# Side chains at a nanobody interface

Our target was a bacterial plasmid stabilization protein: MYKIFPYKKAVKYYESLDDKTAKRVNNAIEAISKNPFEGAHIKRLRGTHEGKYRYAVGDLRIVYRVNAEDKTILIEAIGPRGDIYK

Our starting nanobody, numbered sequentially rather than by an antibody scheme, was: QVQLVETGGGLVQPGGSLRLSCAASGFLLAFSSMGWARQVPGKGLEWVSRIDTDGNTYYQDSVKGRFTISRDNAKSTVYLQMNSLKPEDTAVYYCAKVKADDPDLFTLWGQGTQVTVSS

The predicted pose of the binder on its target:
């Protein structure tokens, strides 16, 4: 099971969520921590985001990177799919 | 449902040690700054310790060097190791969730656990 380390901007966005959305994000983070590489909601990113992954939660995206040596997942951003890659 | 539950309090002699635990549920502990506060008889509520999401720790001067806050995000638990306890440490201890943008703003509290330091 991977350790979770969120960037500060991901923390701030998470704290802005209503309770229902936050619960869906909680479940998503748990799923990522168990298997960050594979799942119906997970895609590996390309281009300027090469080496990163995203997990889809409705219209939200969780963008993360995996440090396999430390078994740590860096949660870089959480936000709407239209905004998250800026 | 969001909840904090403190355990580990009790009666201890001066100079003794206790380890408090705070079990968190319903939110991601890794995304939360956490702290301990205490209700001292006759003095009201005062902060004790805080730990942020980066692992930096902060302590009130009266406990610095004796108390250590830590966290285990995988177990959703925050700890307070209390060494060299004094009668003045007698209080109800509360675990609290702290807002990331305002470390003095506590947004969630547990029910508390009693610590009594007496001969």
């Amino acid at each position: 099971m991977y350790k979770i380390f969120p960037y500060k901007k991901a923390v701030k966005y998470y704290e802005s969520l209503d309770d229902k959305t936050a619960k869906r994000v909680n479940n998503a983070i748990e799923a990522i921590s168990k298997n960050p590489f594979e799942g119906a909601h997970i895609k590996r990113l390309r281009g300027t985001h090469e080496g990163k992954y995203r997990y889809a939660v409705g219209d939200l995206r969780i963008v993360y990177r995996v440090n396999a040596e430390d078994k740590t997942i860096l949660i870089e951003a959480i936000g709407p799919r239209g905004d998250i890659y800026k | 449902q969001v909840q904090l539950v403190e355990t580990g309090g009790g009666l201890v002699q001066p100079g003794g040690s206790l380890r408090l635990s705070c079990a968190a549920s319903g939110f991601l502990l890794a995304f939360s700054s956490m702290g301990w506060a205490r209700q001292v008889p006759g003095k009201g509520l005062e902060w004790v310790s805080r730990i942020d999401t980066d692992g930096n720790t902060y302590y009130q001067d009266s406990v610095k060097g004796r108390f250590t806050i830590s966290r285990d995000n995988a177990k959703s638990t925050v700890y307070l190791q209390m060494n060299s306890l004094k009668p003045e440490d007698t209080a109800v201890y509360y675990c609290a969730k702290v807002k990331a943008d305002d470390p003095d703003l506590f947004t969630l509290w547990g029910q508390g656990t009693q610590v009594t330091v007496s001969s």

Every structure and binding effect here came from computation, not from measurement.

## 1. A30V

We began in the binder's CDR1, where A30 rested against the target's I4, and replaced it with valine. The design ranked lower than its parent, the starting sequence, and could not be placed reliably on the target. Valine branches right beside the backbone, so perhaps it needed more room than the site offered.

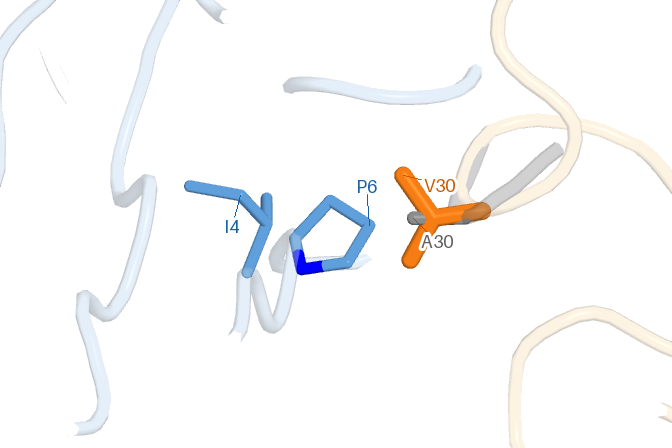
A30V, with the old side chain in gray, the new one in orange, and target residues I4 and P6 in blue. These views use one predicted model apiece and draw its polar contacts as dashes; the discussion ignores those that don't recur across predictions.

## 2. A100V

The same exchange came next in CDR3, where A100 made a backbone hydrogen bond with the target's E15. A100V was predicted to strengthen binding, and this design became the parent. Valine kept the bond and also packed against the target's V11 and E15, suggesting that its extra methyl groups covered surface beyond alanine's reach.

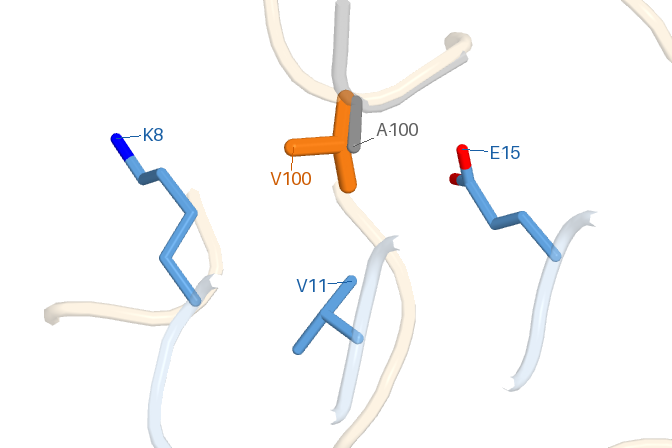
A100V beside target residues K8, V11 and E15.

## 3. F31L

Back in CDR1, F31 sat in a hydrophobic pocket formed by the target's P6, A10, V11, Y14, I29, I75 and I78. Substituting leucine was predicted to destabilize the complex severely, and no trustworthy binding mode emerged. Leucine is hydrophobic too, but it probably could not fill this space between helices and strands as a flat ring did.

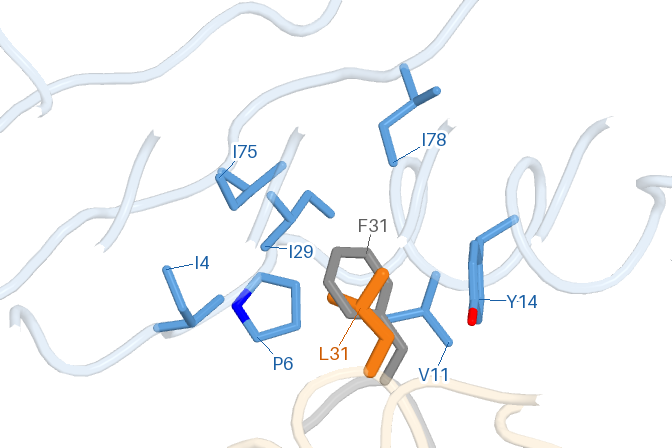
F31L among target residues I4, P6, V11, Y14, I29, I75 and I78.

## 4. K99R

K99, in CDR3, only grazed the target's E15, and K99R exchanged one positive side chain for another. This design was predicted to bind worse. Arginine engaged E15 no more than lysine had, while the binder's L28 lost its backbone hydrogen bond with target Y14, and its D101 lost a salt bridge to target K12. The bulkier tip may have shifted both loops.

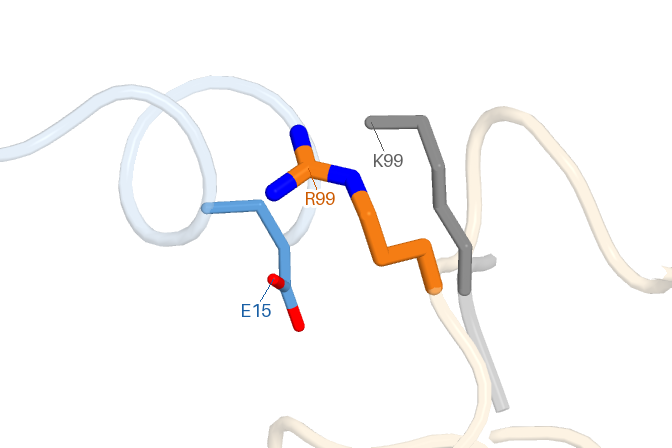
K99R next to the target's E15.

## 5. V100K

What about a charge at CDR3 position 100? V100K replaced the valine that lay against the target's V11 and E15 and had a backbone hydrogen bond with the latter. It ranked far lower, and its position on the target was uncertain. Despite the acidic E15 nearby, a long, flexible, charged chain was apparently a poor substitute for compact nonpolar packing.

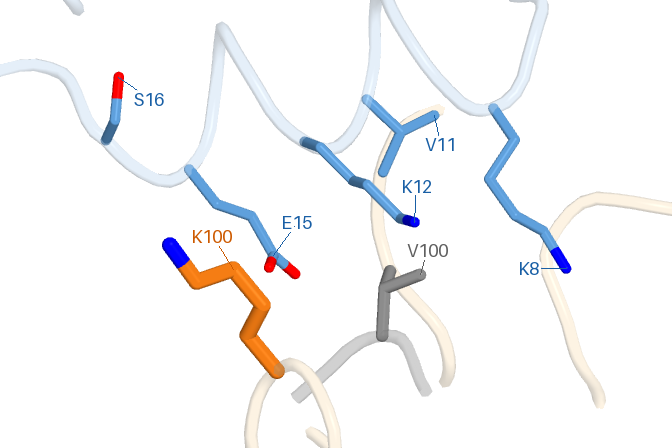
V100K, laid onto the parent's pose, with target residues K8, V11, K12, E15 and S16.

## 6. A30Y

A30Y put an aromatic ring in place of the CDR1 methyl group that touched the target's I4. The substitution was predicted to weaken binding greatly, leaving no dependable model of the complex. With valine unfavorable and the larger tyrosine more so, crowding was the simplest interpretation.

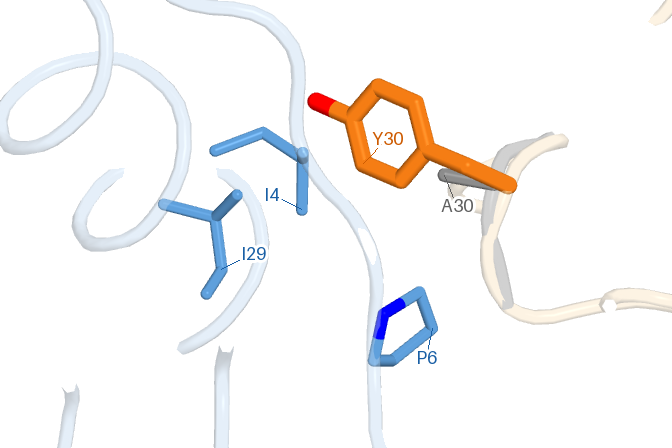
A30Y near target residues I4, P6 and I29.

## 7. F31Y

F31Y added a hydroxyl to the CDR1 ring nestled among the target's P6, Y14, I75, I78 and their neighbors. The design ranked far below the parent, and no convincing arrangement was found. Burying a hydroxyl takes both space and a hydrogen-bonding partner, and this pocket may have offered neither.

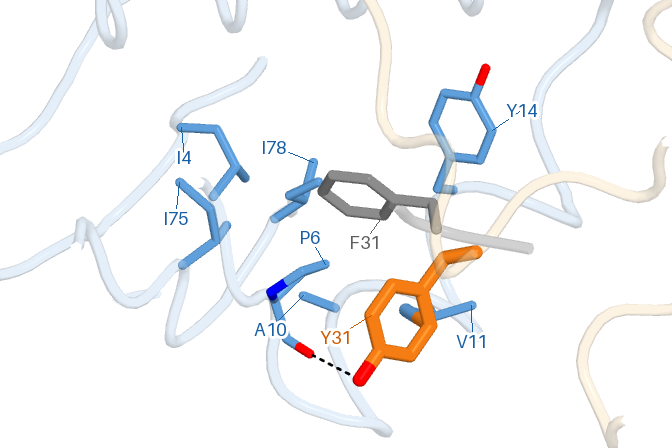
F31Y with target residues I4, P6, A10, V11, Y14, I75 and I78.

## 8. L28V

L28, also in CDR1, leaned on the target's Y14, N26 and I29 and formed a backbone hydrogen bond with Y14. With valine there, the nanobody was predicted to bind much worse. Its new contacts could not be assigned with confidence, but the shorter side chain plausibly failed to span the helical surface that leucine had covered.

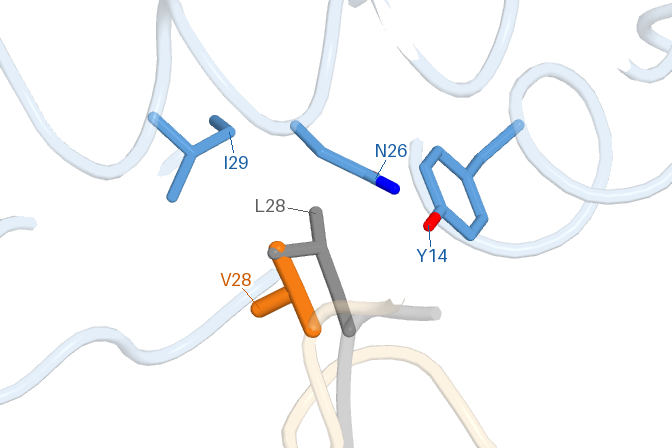
L28V beside target residues Y14, N26 and I29.

## 9. L28I

L28I kept leucine's size and moved its branch point, at the same CDR1 contact with the target's Y14, N26 and I29. This was predicted to destabilize the complex sharply, and the binding geometry was unresolved. Since the two residues are isomers, the result pointed to shape: branching beside the backbone may have spoiled the packing or the loop's conformation.

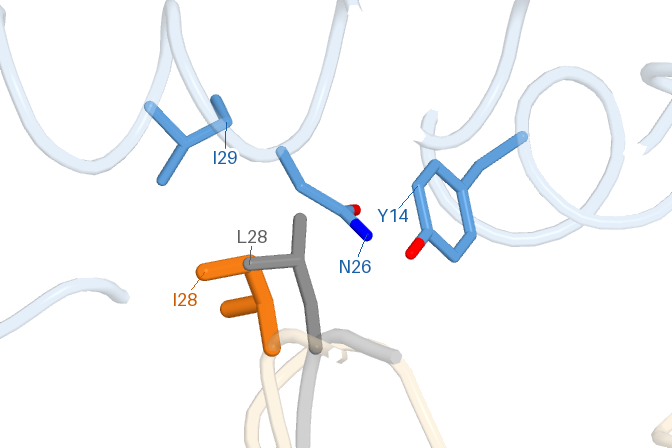
L28I with the target's Y14, N26 and I29.

## 10. F27T

One step along CDR1, F27 merely brushed the target's Y14 and N26. Trading it for a small, polar threonine left the ranking essentially unchanged, so we kept the parent. Threonine skimmed the same residues, which suggested that this ring, unlike that of F31, contributed little to the interface.

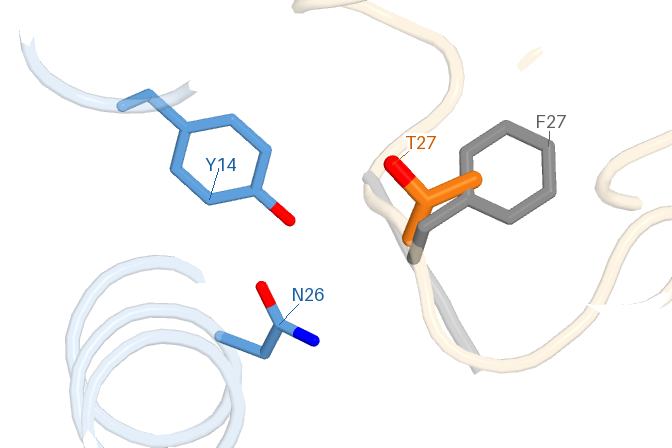
F27T near target residues Y14 and N26.

## 11. D101Q

In CDR3, D101 formed a salt bridge with the target's K12, and D101Q replaced the acid with a longer, neutral amide. Predicted binding weakened. Glutamine still lay against K12, but the salt bridge was gone, as was the backbone hydrogen bond between binder L28 and target Y14. Contact alone seemingly could not make up for the paired charges.

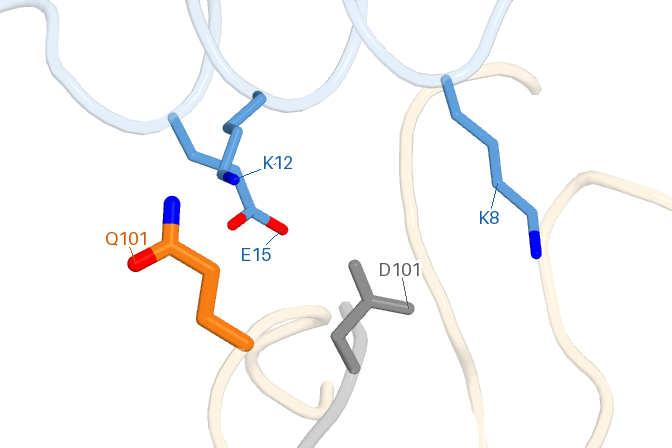
D101Q alongside target residues K8, K12 and E15.

## 12. L28Y

L28Y brought a large aromatic side chain to the CDR1 site where leucine met the target's Y14, N26 and I29. The ranking fell steeply, and the nanobody had no well-defined placement. Smaller, equal-sized and larger replacements had now all fared badly, consistent with a close fit to leucine's particular shape.

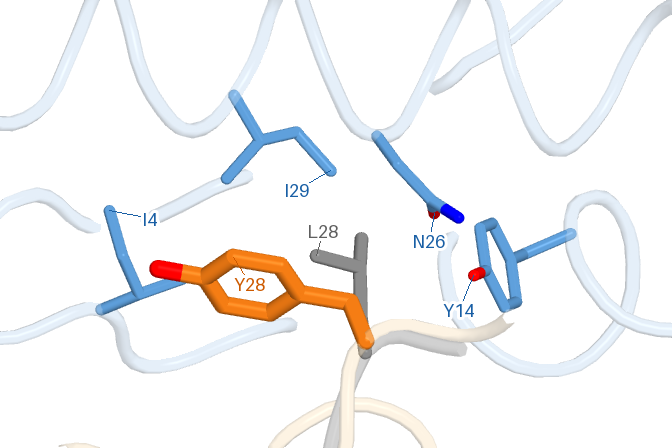
L28Y among target residues I4, Y14, N26 and I29.

## 13. S33N

S33, in CDR1, had no persistent contact with the target, and S33N swapped its hydroxyl for an amide. The substitution was predicted to stabilize the complex and was carried forward with A100V. Asparagine made no lasting contact either, although the binder's D101 now also packed against the target's K12. An effect on loop shape was possible, but the contacts did not establish a cause.

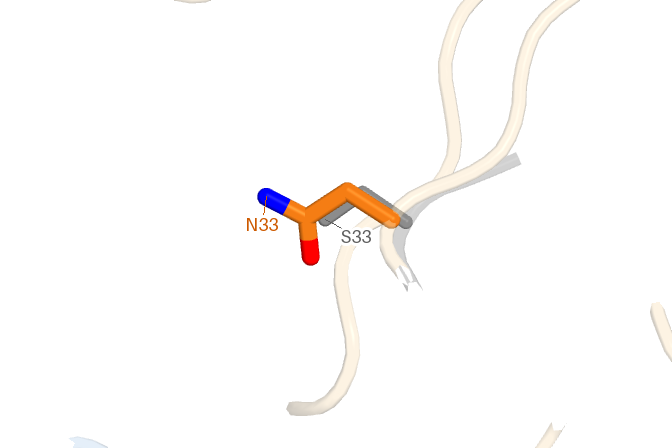
S33N, with no target residue close enough to be drawn.

## 14. F31I

On this new parent, F31I put a branched aliphatic residue in place of the CDR1 ring that reached from the target's V11 and Y14 across to I75 and I78. The design was predicted to bind far worse and gave no reliable bound structure. Together with leucine and tyrosine, this suggested that the pocket needed a side chain both flat and wholly nonpolar.

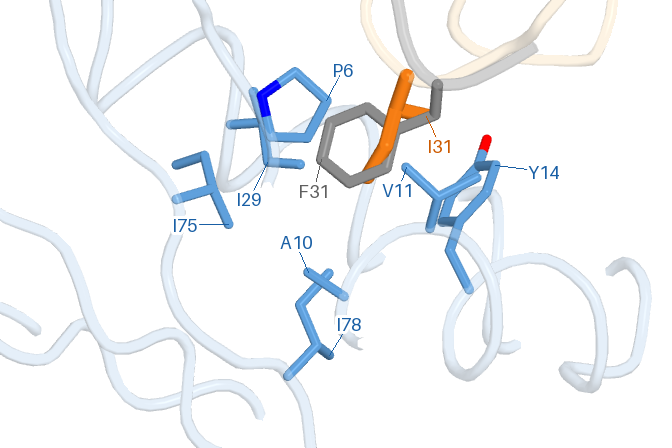
F31I amid target residues P6, A10, V11, Y14, I29, I75 and I78.

## 15. V100Y

In the parent's CDR3, V100 now touched the target's V11, K12 and E15, retaining its backbone hydrogen bond with E15. Changing it to tyrosine gave a design that ranked lower. The ring kept those contacts and even reached the target's K8, but the binder's D101 stopped packing against K12. The extra bulk may have cost more in fit than it gained in reach.

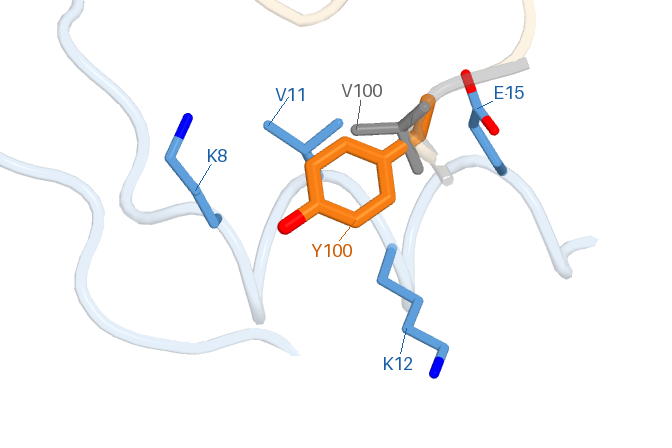
V100Y beside target residues K8, V11, K12 and E15.

## 16. S32T

S32T added a methyl group to a CDR1 serine that had no consistent partner on the target. This design ranked higher, and the substitution was kept. Threonine made glancing contact with the target's Y14, while packing was lost between binder V100 and target V11, and between binder D101 and target K12. Those changes did not explain the gain, though threonine may have steadied the loop beside F31.

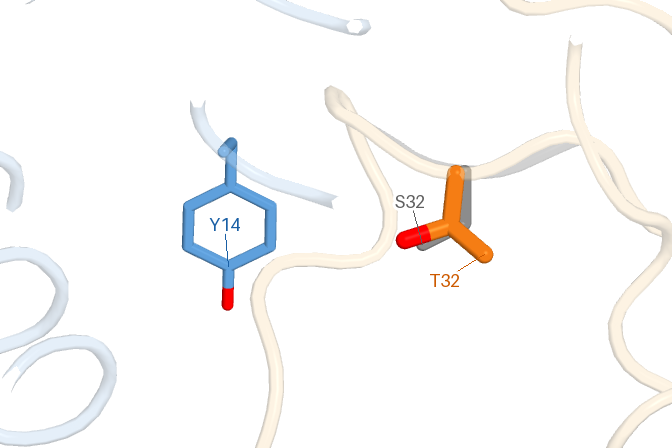
S32T next to the target's Y14.

## What the predictions favored

The best design combined S32T, S33N and A100V: QVQLVETGGGLVQPGGSLRLSCAASGFLLAFTNMGWARQVPGKGLEWVSRIDTDGNTYYQDSVKGRFTISRDNAKSTVYLQMNSLKPEDTAVYYCAKVKVDDPDLFTLWGQGTQVTVSS

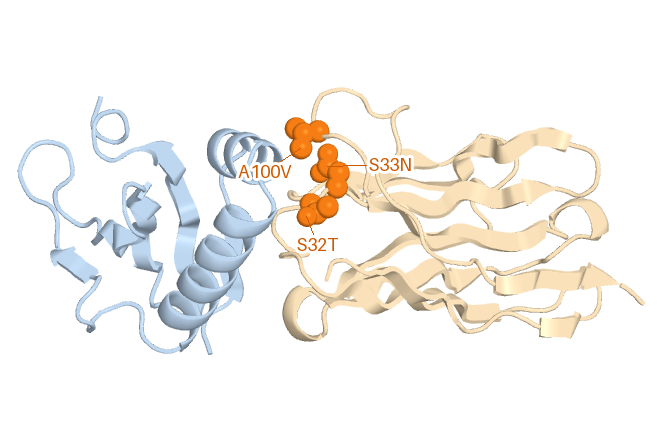
The whole final complex, with the target in pale blue, the binder in pale orange, and the S32T, S33N and A100V side chains as orange spheres.

It ranked far higher than the start, although its interface was predicted with only moderate confidence. In that model, the binder's F31 also reached the target's I4, and its K99 formed a salt bridge with target E15. In CDR2, T53 rested on the target's V11, while D54, originally paired with target K8, lay against target F5.

So what did this target want? Above all, the predictions favored a closely fitted hydrophobic anchor in CDR1: phenylalanine at 31 in the pocket, and leucine at 28 against the target's Y14, N26 and I29, supported by backbone hydrogen bonds at binder G26 and L28. Around that anchor, they preferred a small alanine at 30, threonine at 32 and asparagine at 33, while position 27 tolerated losing its ring.

In CDR3, they favored a compact nonpolar valine at 100, flanked by lysine at 99 and aspartate at 101 to complement the target's E15 and K12. The substitutions to avoid were those that reshaped 28 or 31, even conservatively, enlarged 30, put arginine at 99, brought positive charge or a bulky ring to 100, or removed the acid at 101.